The target is an HTH hxlR-type domain-containing protein from Eubacteriales.

Target sequence: MKKEPCYLQDFGYERFETIVGMIGGKWKLRIIYMLAFHEVLRYGELKRLLAPITHKMLTNQLKELEKDGLIIRKEYPQVPPKVEYYLSEMGKGLRPVVKAMYEWIEKYDIE

Starting minibinder: EEEEEESEEERRRRRRIRRALRMFRFYFREFDEIAEAGTNSPEDRARAAALVNQAFDAFDEAERLLRSR

In silico complex, binder last:
Amino acid sequence: MKKEPCYLQDFGYERFETIVGMIGGKWKLRIIYMLAFHEVLRYGELKRLLAPITHKMLTNQLKELEKDGLIIRKEYPQVPPKVEYYLSEMGKGLRPVVKAMYEWIEKYDIE
Amino acid sequence: EEEEEESEEERRRRRRIRRALRMFRFYFREFDEIAEAGTNSPEDRARAAALVNQAFDAFDEAERLLRSR
Repeated sequence: MKKEPCYLQDFGYERFETIVGMIGGKWKLRIIYMLAFHEVLRYGELKRLLAPITHKMLTNQLKELEKDGLIIRKEYPQVPPKVEYYLSEMGKGLRPVVKAMYEWIEKYDIE
Repeated sequence: EEEEEESEEERRRRRRIRRALRMFRFYFREFDEIAEAGTNSPEDRARAAALVNQAFDAFDEAERLLRSR
């Protein structure tokens, strides 16, 4: 990804593409909302809640969400290791965004 | 024009899209109500998970129908 200081002339287009990449697709918003309600989930719990997601897909989605700063992965040094996922502050900020999308659809009654 | 070329199947597809979006709204609103209530019973957790999946299943259905034109 090209890193470019936002000088406003590029801000809107590059930021839009970034937002779509950060939350787009079938699974990322589902993961975000599962974590918003359940607060903390382990990998197996997420996999079960999101069936029929594959192991590979869930792993990739979680890695991307973590890389983008929307979720936090916390590993506890115990045997067996415990890994938990939860939303970052930025990830919690996405809830009103999805609500706005829903309200936009309702307002304009897309036919 | 869309009016001139709209078949019964096209009208049915548009109605299915609208229904899917209404279901998305319904399930999402139900989820919001549970989340706003702040309850965390096993029933609420199970219901919330189901609502998330139902909402986004409905959203996915609408997207699929739009792409299939």

Every structure and outcome here was computed, and none was measured in an experiment.

## Step 1: Position 57

The first mutation was D to Q at position 57, on the binder's second helix, where the aspartate formed a salt bridge with target R30. The design ranked worse and was dropped. It had no reliable bound model, but glutamine's lack of charge suggests that the pairing with R30 mattered.

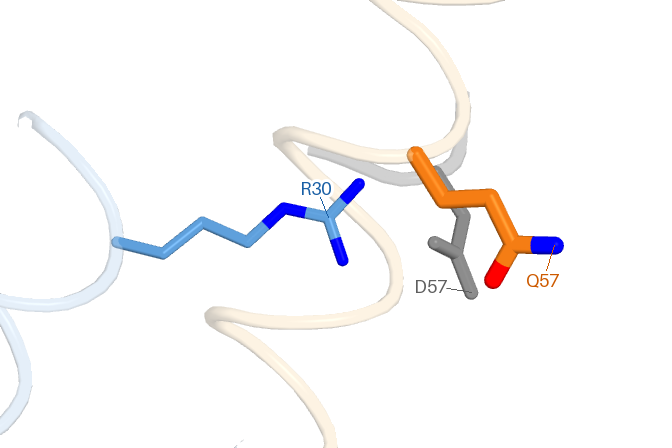
D to Q at position 57 near R30, with the old side chain in gray, the new one in orange and the target in blue. Dashes in these pictures mark polar contacts in a single prediction; the discussion ignores those that don't recur across predictions.

## Step 2: Positions 18, 24 and 45

This step combined R to N at position 18, F to Y at 24 and R to M at 45. Binder R18 had rested on target E111, F24 on Y102, and R45 on F37 and H38. Predicted binding fell sharply. The complex was too uncertain to interpret or to single out a cause.

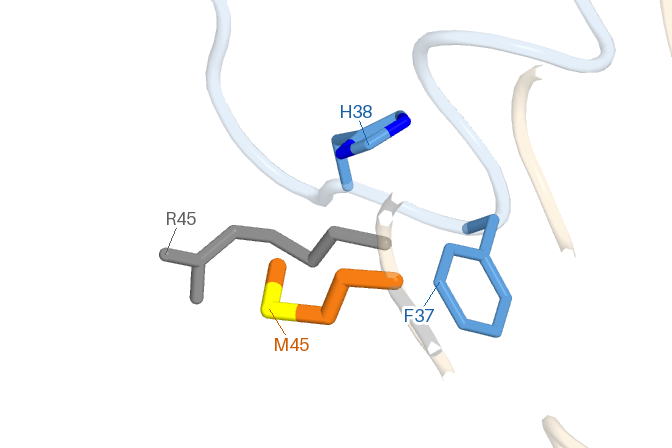
R to M at position 45, with target F37 and H38.

## Step 3: Position 60

D to Y at position 60 replaced another second-helix partner of target R30. Computed binding went up, making this the current lead. The tyrosine lay against the target's loop at G25 and K26, while binder N53 gained a hydrogen bond to R30. Covering the loop probably outweighed the lost salt bridge.

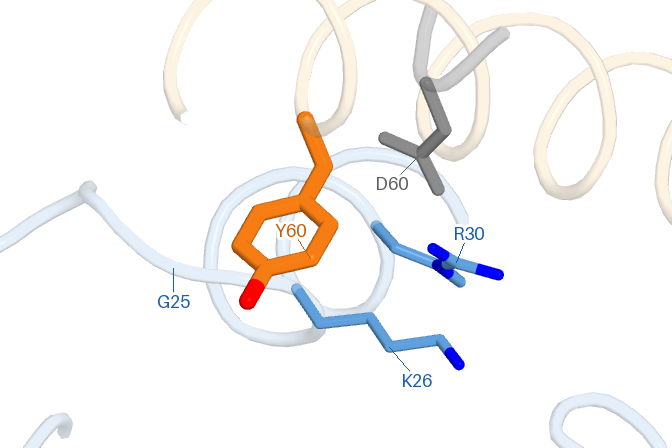
D to Y at position 60, with target G25, K26 and R30.

## Step 4: Positions 25 and 60

R to S at position 25 came with Y to F at 60. The first-helix arginine had packed against target Y102, I105 and E106, and the tyrosine against G25 and K26. The pair was inferior by the score. Phenylalanine kept the loop contacts, while serine hydrogen-bonded to E106 and the Y102 backbone but left I105. Lost nonpolar packing or the missing tyrosine hydroxyl could have been responsible.

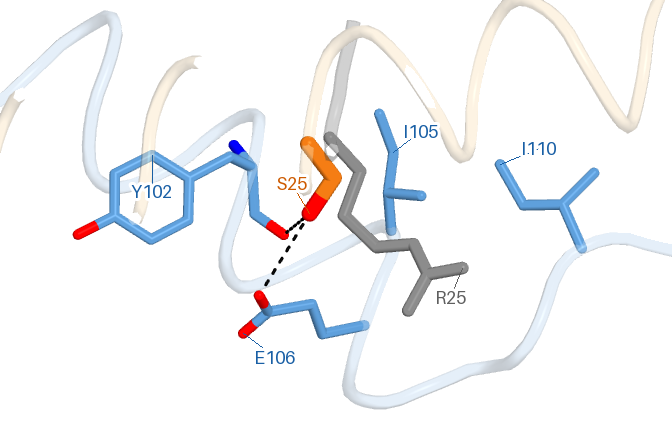
R to S at position 25, with target Y102, I105, E106 and I110.

## Step 5: Position 45

Next came R to K at position 45, where the second-helix arginine touched and hydrogen-bonded to target H38. Predicted binding was essentially unchanged, and the lead stayed. Lysine leaned on F37 instead, apparently an even trade.

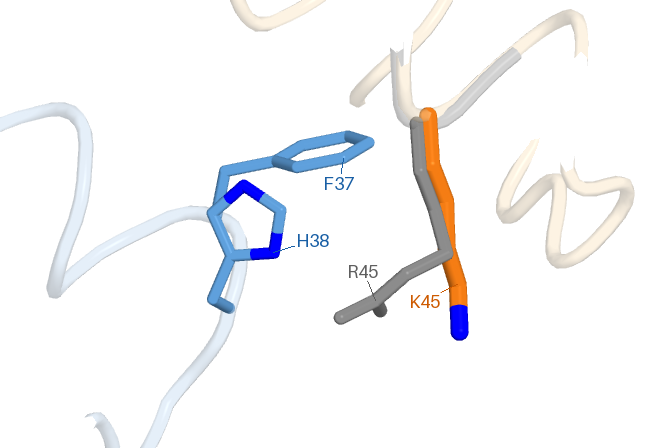
R to K at position 45, with target F37 and H38.

## Step 6: Position 28

F to I at position 28 changed a first-helix ring that sat against target Y33, V98 and Y102. The design ranked about level and was not kept. Isoleucine lost V98 but still reached both tyrosines, so a smaller hydrophobic residue seemed adequate here.

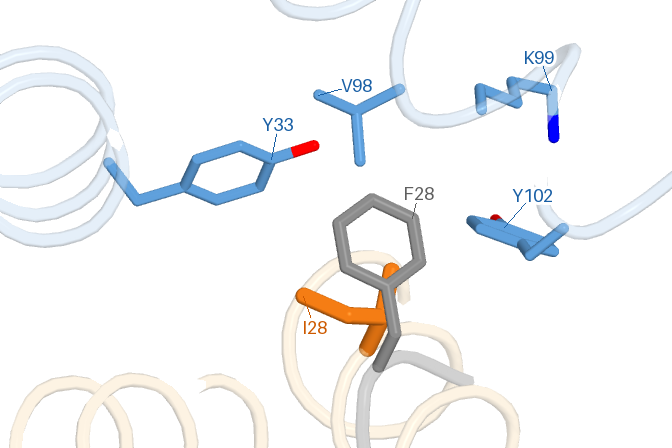
F to I at position 28, with target Y33, V98, K99 and Y102.

## Step 7: Positions 45 and 49

R to K at position 45 returned alongside A to S at 49. The arginine had bonded to target H38, and the alanine had touched M34. This design was superior by the score and became the current lead. Lysine moved to F37, while serine kept M34 and took over hydrogen bonding to H38. Since lysine alone had been neutral, serine probably supplied the gain, perhaps with its help.

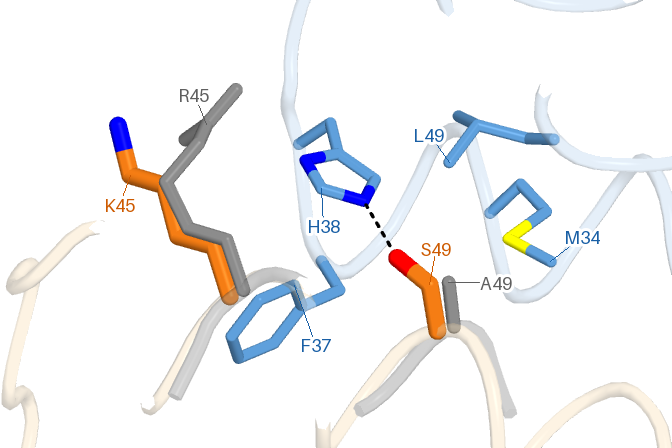
A to S at position 49 and R to K at 45, with target M34, F37, H38 and L49.

## Step 8: Positions 24, 34 and 56

The mutations were F to L at position 24, I to R at 34 and F to I at 56. Binder F24 had covered target Y102 and I105, I34 had touched F37, and F56 had nestled among L29, R30, Y33 and V98. The result ranked far worse, with no dependable binding arrangement. Shrinking the rings and adding a charge plausibly disrupted hydrophobic packing.

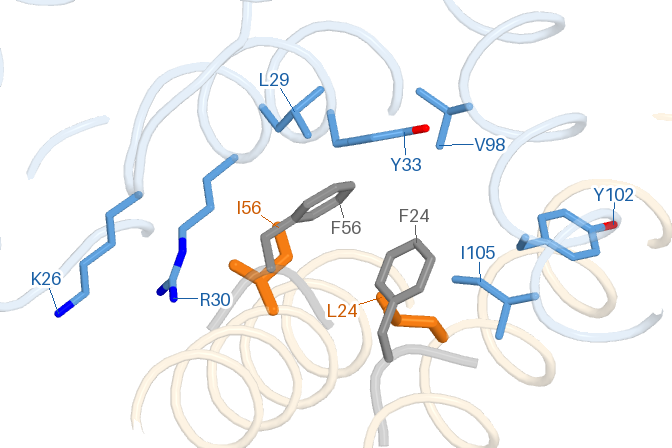
F to I at position 56 and F to L at 24, with target residues including L29, Y33, V98 and Y102.

## Step 9: Positions 32, 56 and 63

D to L at position 32 accompanied F to L at 56 and E to Q at 63. Binder D32 had paired with target K99, F56 had filled the patch around Y33, and E63 had only grazed G24 and G25. Computed binding dropped steeply. L32 touched K99 and Y102 without a salt bridge, L56 no longer reached Y33 or V98, and Q63 made no lasting contact. The lost charge pair and thinner packing were both plausible causes.

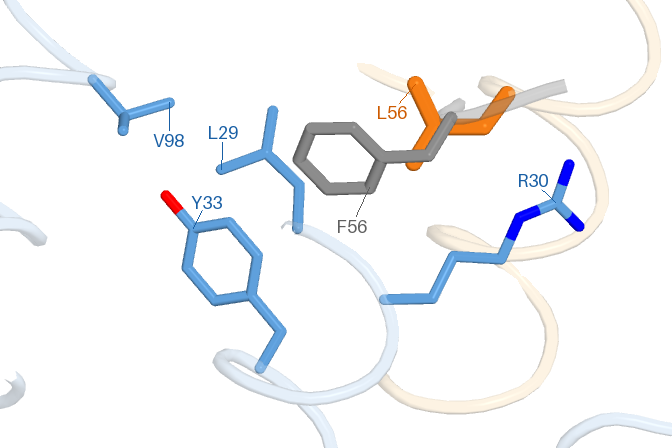
F to L at position 56, with target L29, R30, Y33 and V98.

## Step 10: Position 31

F to W at position 31 enlarged a first-helix ring lying against target Y33 and F37. Predicted binding was reduced. Tryptophan kept both neighbors and also reached R95, so the contacts did not explain the decline.

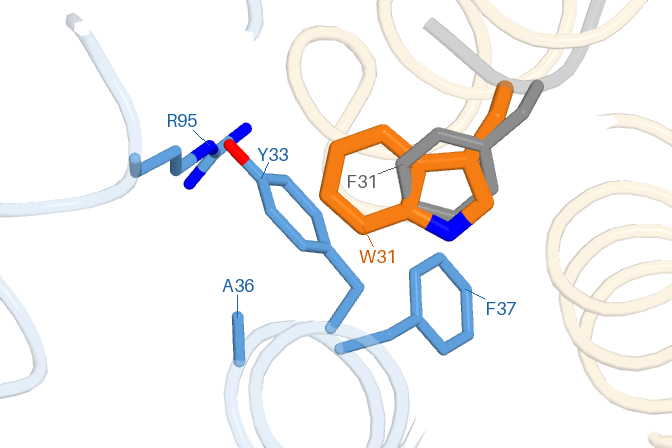
F to W at position 31, with target Y33, A36, F37 and R95.

## Step 11: Positions 14, 52 and 57

This step made R to H at position 14, V to H at 52 and D to N at 57. Binder R14 had no stable partner, V52 was tucked against target R30, Y33 and M34, and D57 paired with R30. The design was far inferior by the score, and its placement was uncertain. Histidine may have crowded the valine's site, and neutralizing D57 echoed step 1.

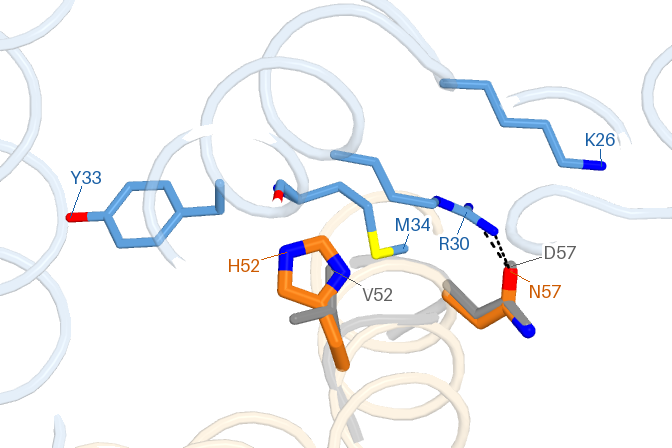
V to H at position 52 and D to N at 57, with target K26, R30, Y33 and M34.

## Step 12: Position 48

A to M at position 48 lengthened a second-helix residue facing target F37. Computed binding went down a long way. Methionine still touched F37, but binder I34 and A35 lost their hold on it, and E36 lost its salt bridge to target K99. The extra bulk probably pushed the first helix away.

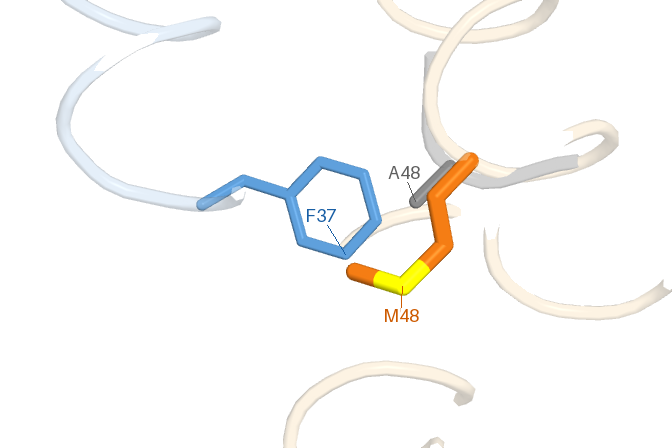
A to M at position 48, with target F37.

## Step 13: Position 14

R to K at position 14 altered a first-helix residue with no consistent target contact. The ranking held about steady, and the lead was retained. Lysine found no partner either, as might be expected of a conservative swap outside the interface.

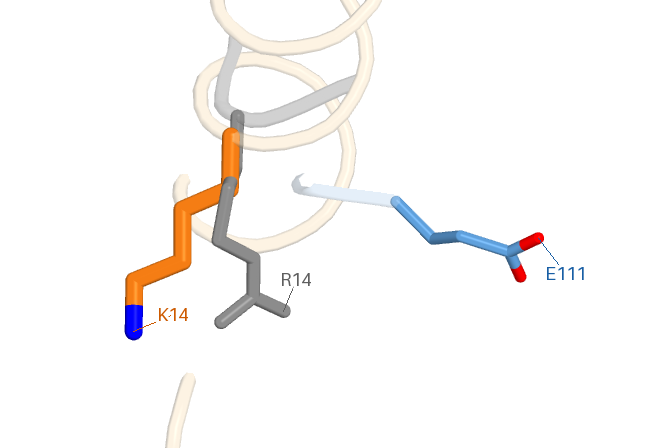
R to K at position 14, with target E111.

## Step 14: Positions 48 and 53

A to L at position 48 was paired with N to D at 53. The alanine had faced target F37, and the asparagine had hydrogen-bonded to R30 and the L49 backbone. Predicted binding was greatly reduced, leaving no trustworthy complex. Leucine may have crowded F37, as methionine seemed to, and aspartate cannot normally donate a hydrogen bond to a backbone carbonyl.

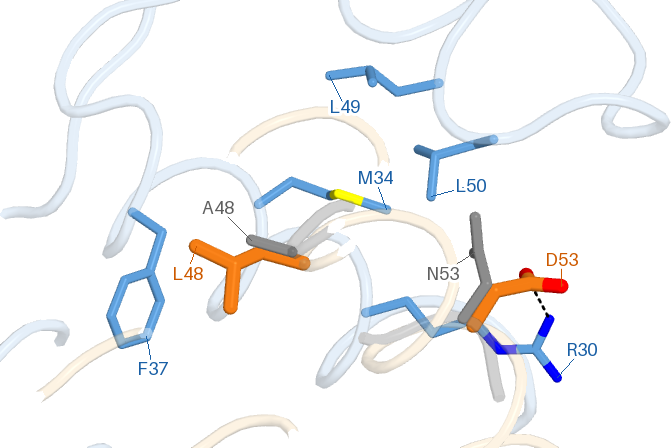
N to D at position 53 and A to L at 48, with target R30, M34, F37, L49 and L50.

## Step 15: Positions 25, 29 and 49

R to H at position 25 joined R to S at 29 and S to R at 49. Binder R25 had lain across target Y102, I105 and E106, R29 against Y102, and S49 against M34 and H38. The combination ranked much worse and could not be placed with confidence. Arginine may have been too large for the serine's site, though packing around Y102 could also have suffered.

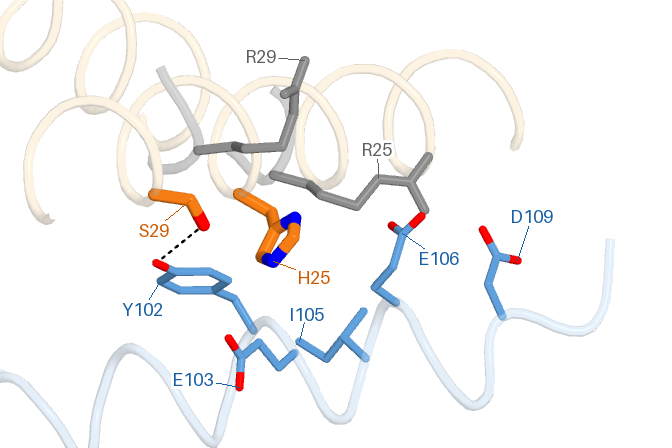
R to H at position 25 and R to S at 29, with target residues including Y102, I105 and E106.

## Step 16: Positions 2, 25 and 35

The mutations were E to P at position 2, R to A at 25 and A to F at 35. Binder E2 sat in a loop with no steady target partner, R25 touched target Y102, I105 and E106, and A35 touched F37. Predicted binding improved, and all three entered the current lead.

Proline remained unengaged. Alanine kept Y102 and I105, binder R29 reached E106, and R18 bonded to the E111 backbone. Phenylalanine spread over target A36, F37 and R95. That broader coverage was a plausible source of the gain, although no mutation was tested alone.

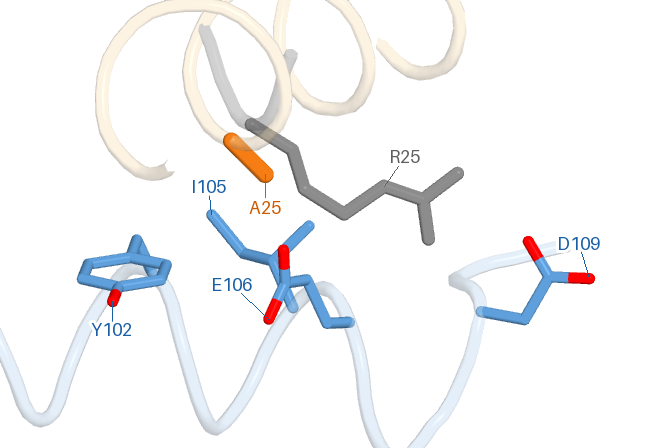
R to A at position 25, with target Y102, I105, E106 and D109.

## Step 17: Positions 25, 31 and 49

A to K at position 25 came with F to V at 31 and S to Y at 49. Binder A25 had touched target Y102 and I105, F31 had covered Y33 and F37, and S49 had packed on M34 and bonded to H38. By the score, this was much inferior.

Lysine extended to E106, while binder R29 lost that contact. Valine kept both aromatic neighbors with less surface, and tyrosine touched M34, H38 and L49 but lost the hydrogen bond. Any of these changes could have contributed.

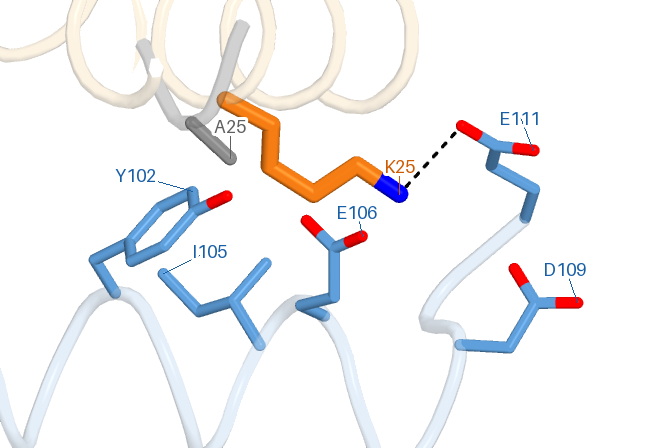
A to K at position 25, with target residues including Y102, I105 and E106.

## Step 18: Positions 29 and 60

R to S at position 29 was combined with Y to R at 60. The arginine had packed on target Y102 and formed a salt bridge with E106, while the tyrosine had covered G25 and K26. Computed binding went down sharply. Serine hardly reached either partner, and the new arginine put positive charge beside K26. Lost attraction and added repulsion were both likely factors.

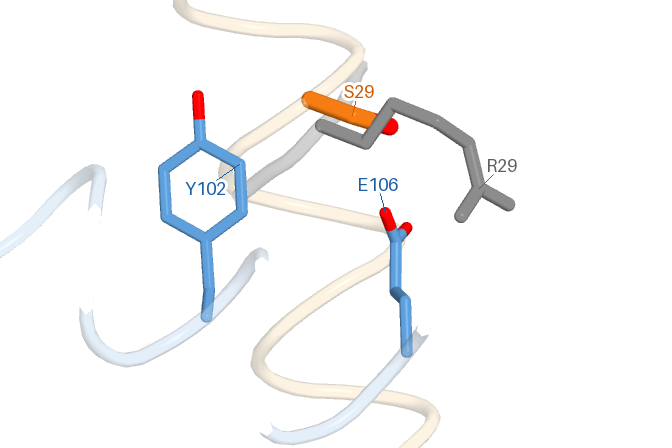
R to S at position 29, with target Y102 and E106.

## What this target wants

The best design came from step 16 and ranked far better than the start. It carried P2, A25, F35, K45, S49 and Y60.

Final minibinder: EPEEEESEEERRRRRRIRRALRMFAFYFREFDEIFEAGTNSPEDKARASALVNQAFDAFYEAERLLRSR

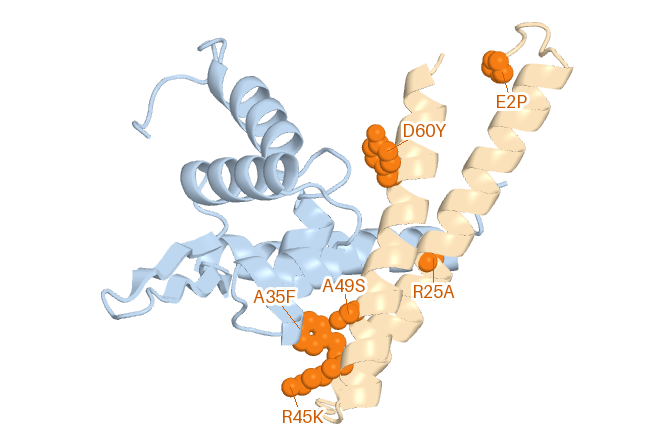
The final complex, with the target in pale blue, the binder in pale orange and side chains that differ from the start as orange spheres.

The predictions favored a hydrophobic center fitted around target Y33, F37 and Y102. Binder F24, F28, F31, I34, F35, V52 and F56 supplied it, with Y60 covering the G25 and K26 loop. Position 28 tolerated isoleucine, whereas both designs with a smaller residue at 56 ranked far worse, though each carried other mutations.

Around that center, the models favored complementary polar groups: binder D57 and N53 for target R30, a small hydrogen-bonding serine at 49 for H38, D32 for R95 and K99, and R29 for E106. Alanine sufficed at 25, and 48 did best as alanine.

The clearest things to avoid, by these predictions, were bulk at 48, tryptophan at 31 and a neutral amide at 57. Large residues at 49, serine at 29 and positive charge at 60 also looked unfavorable, but were tested only in combinations.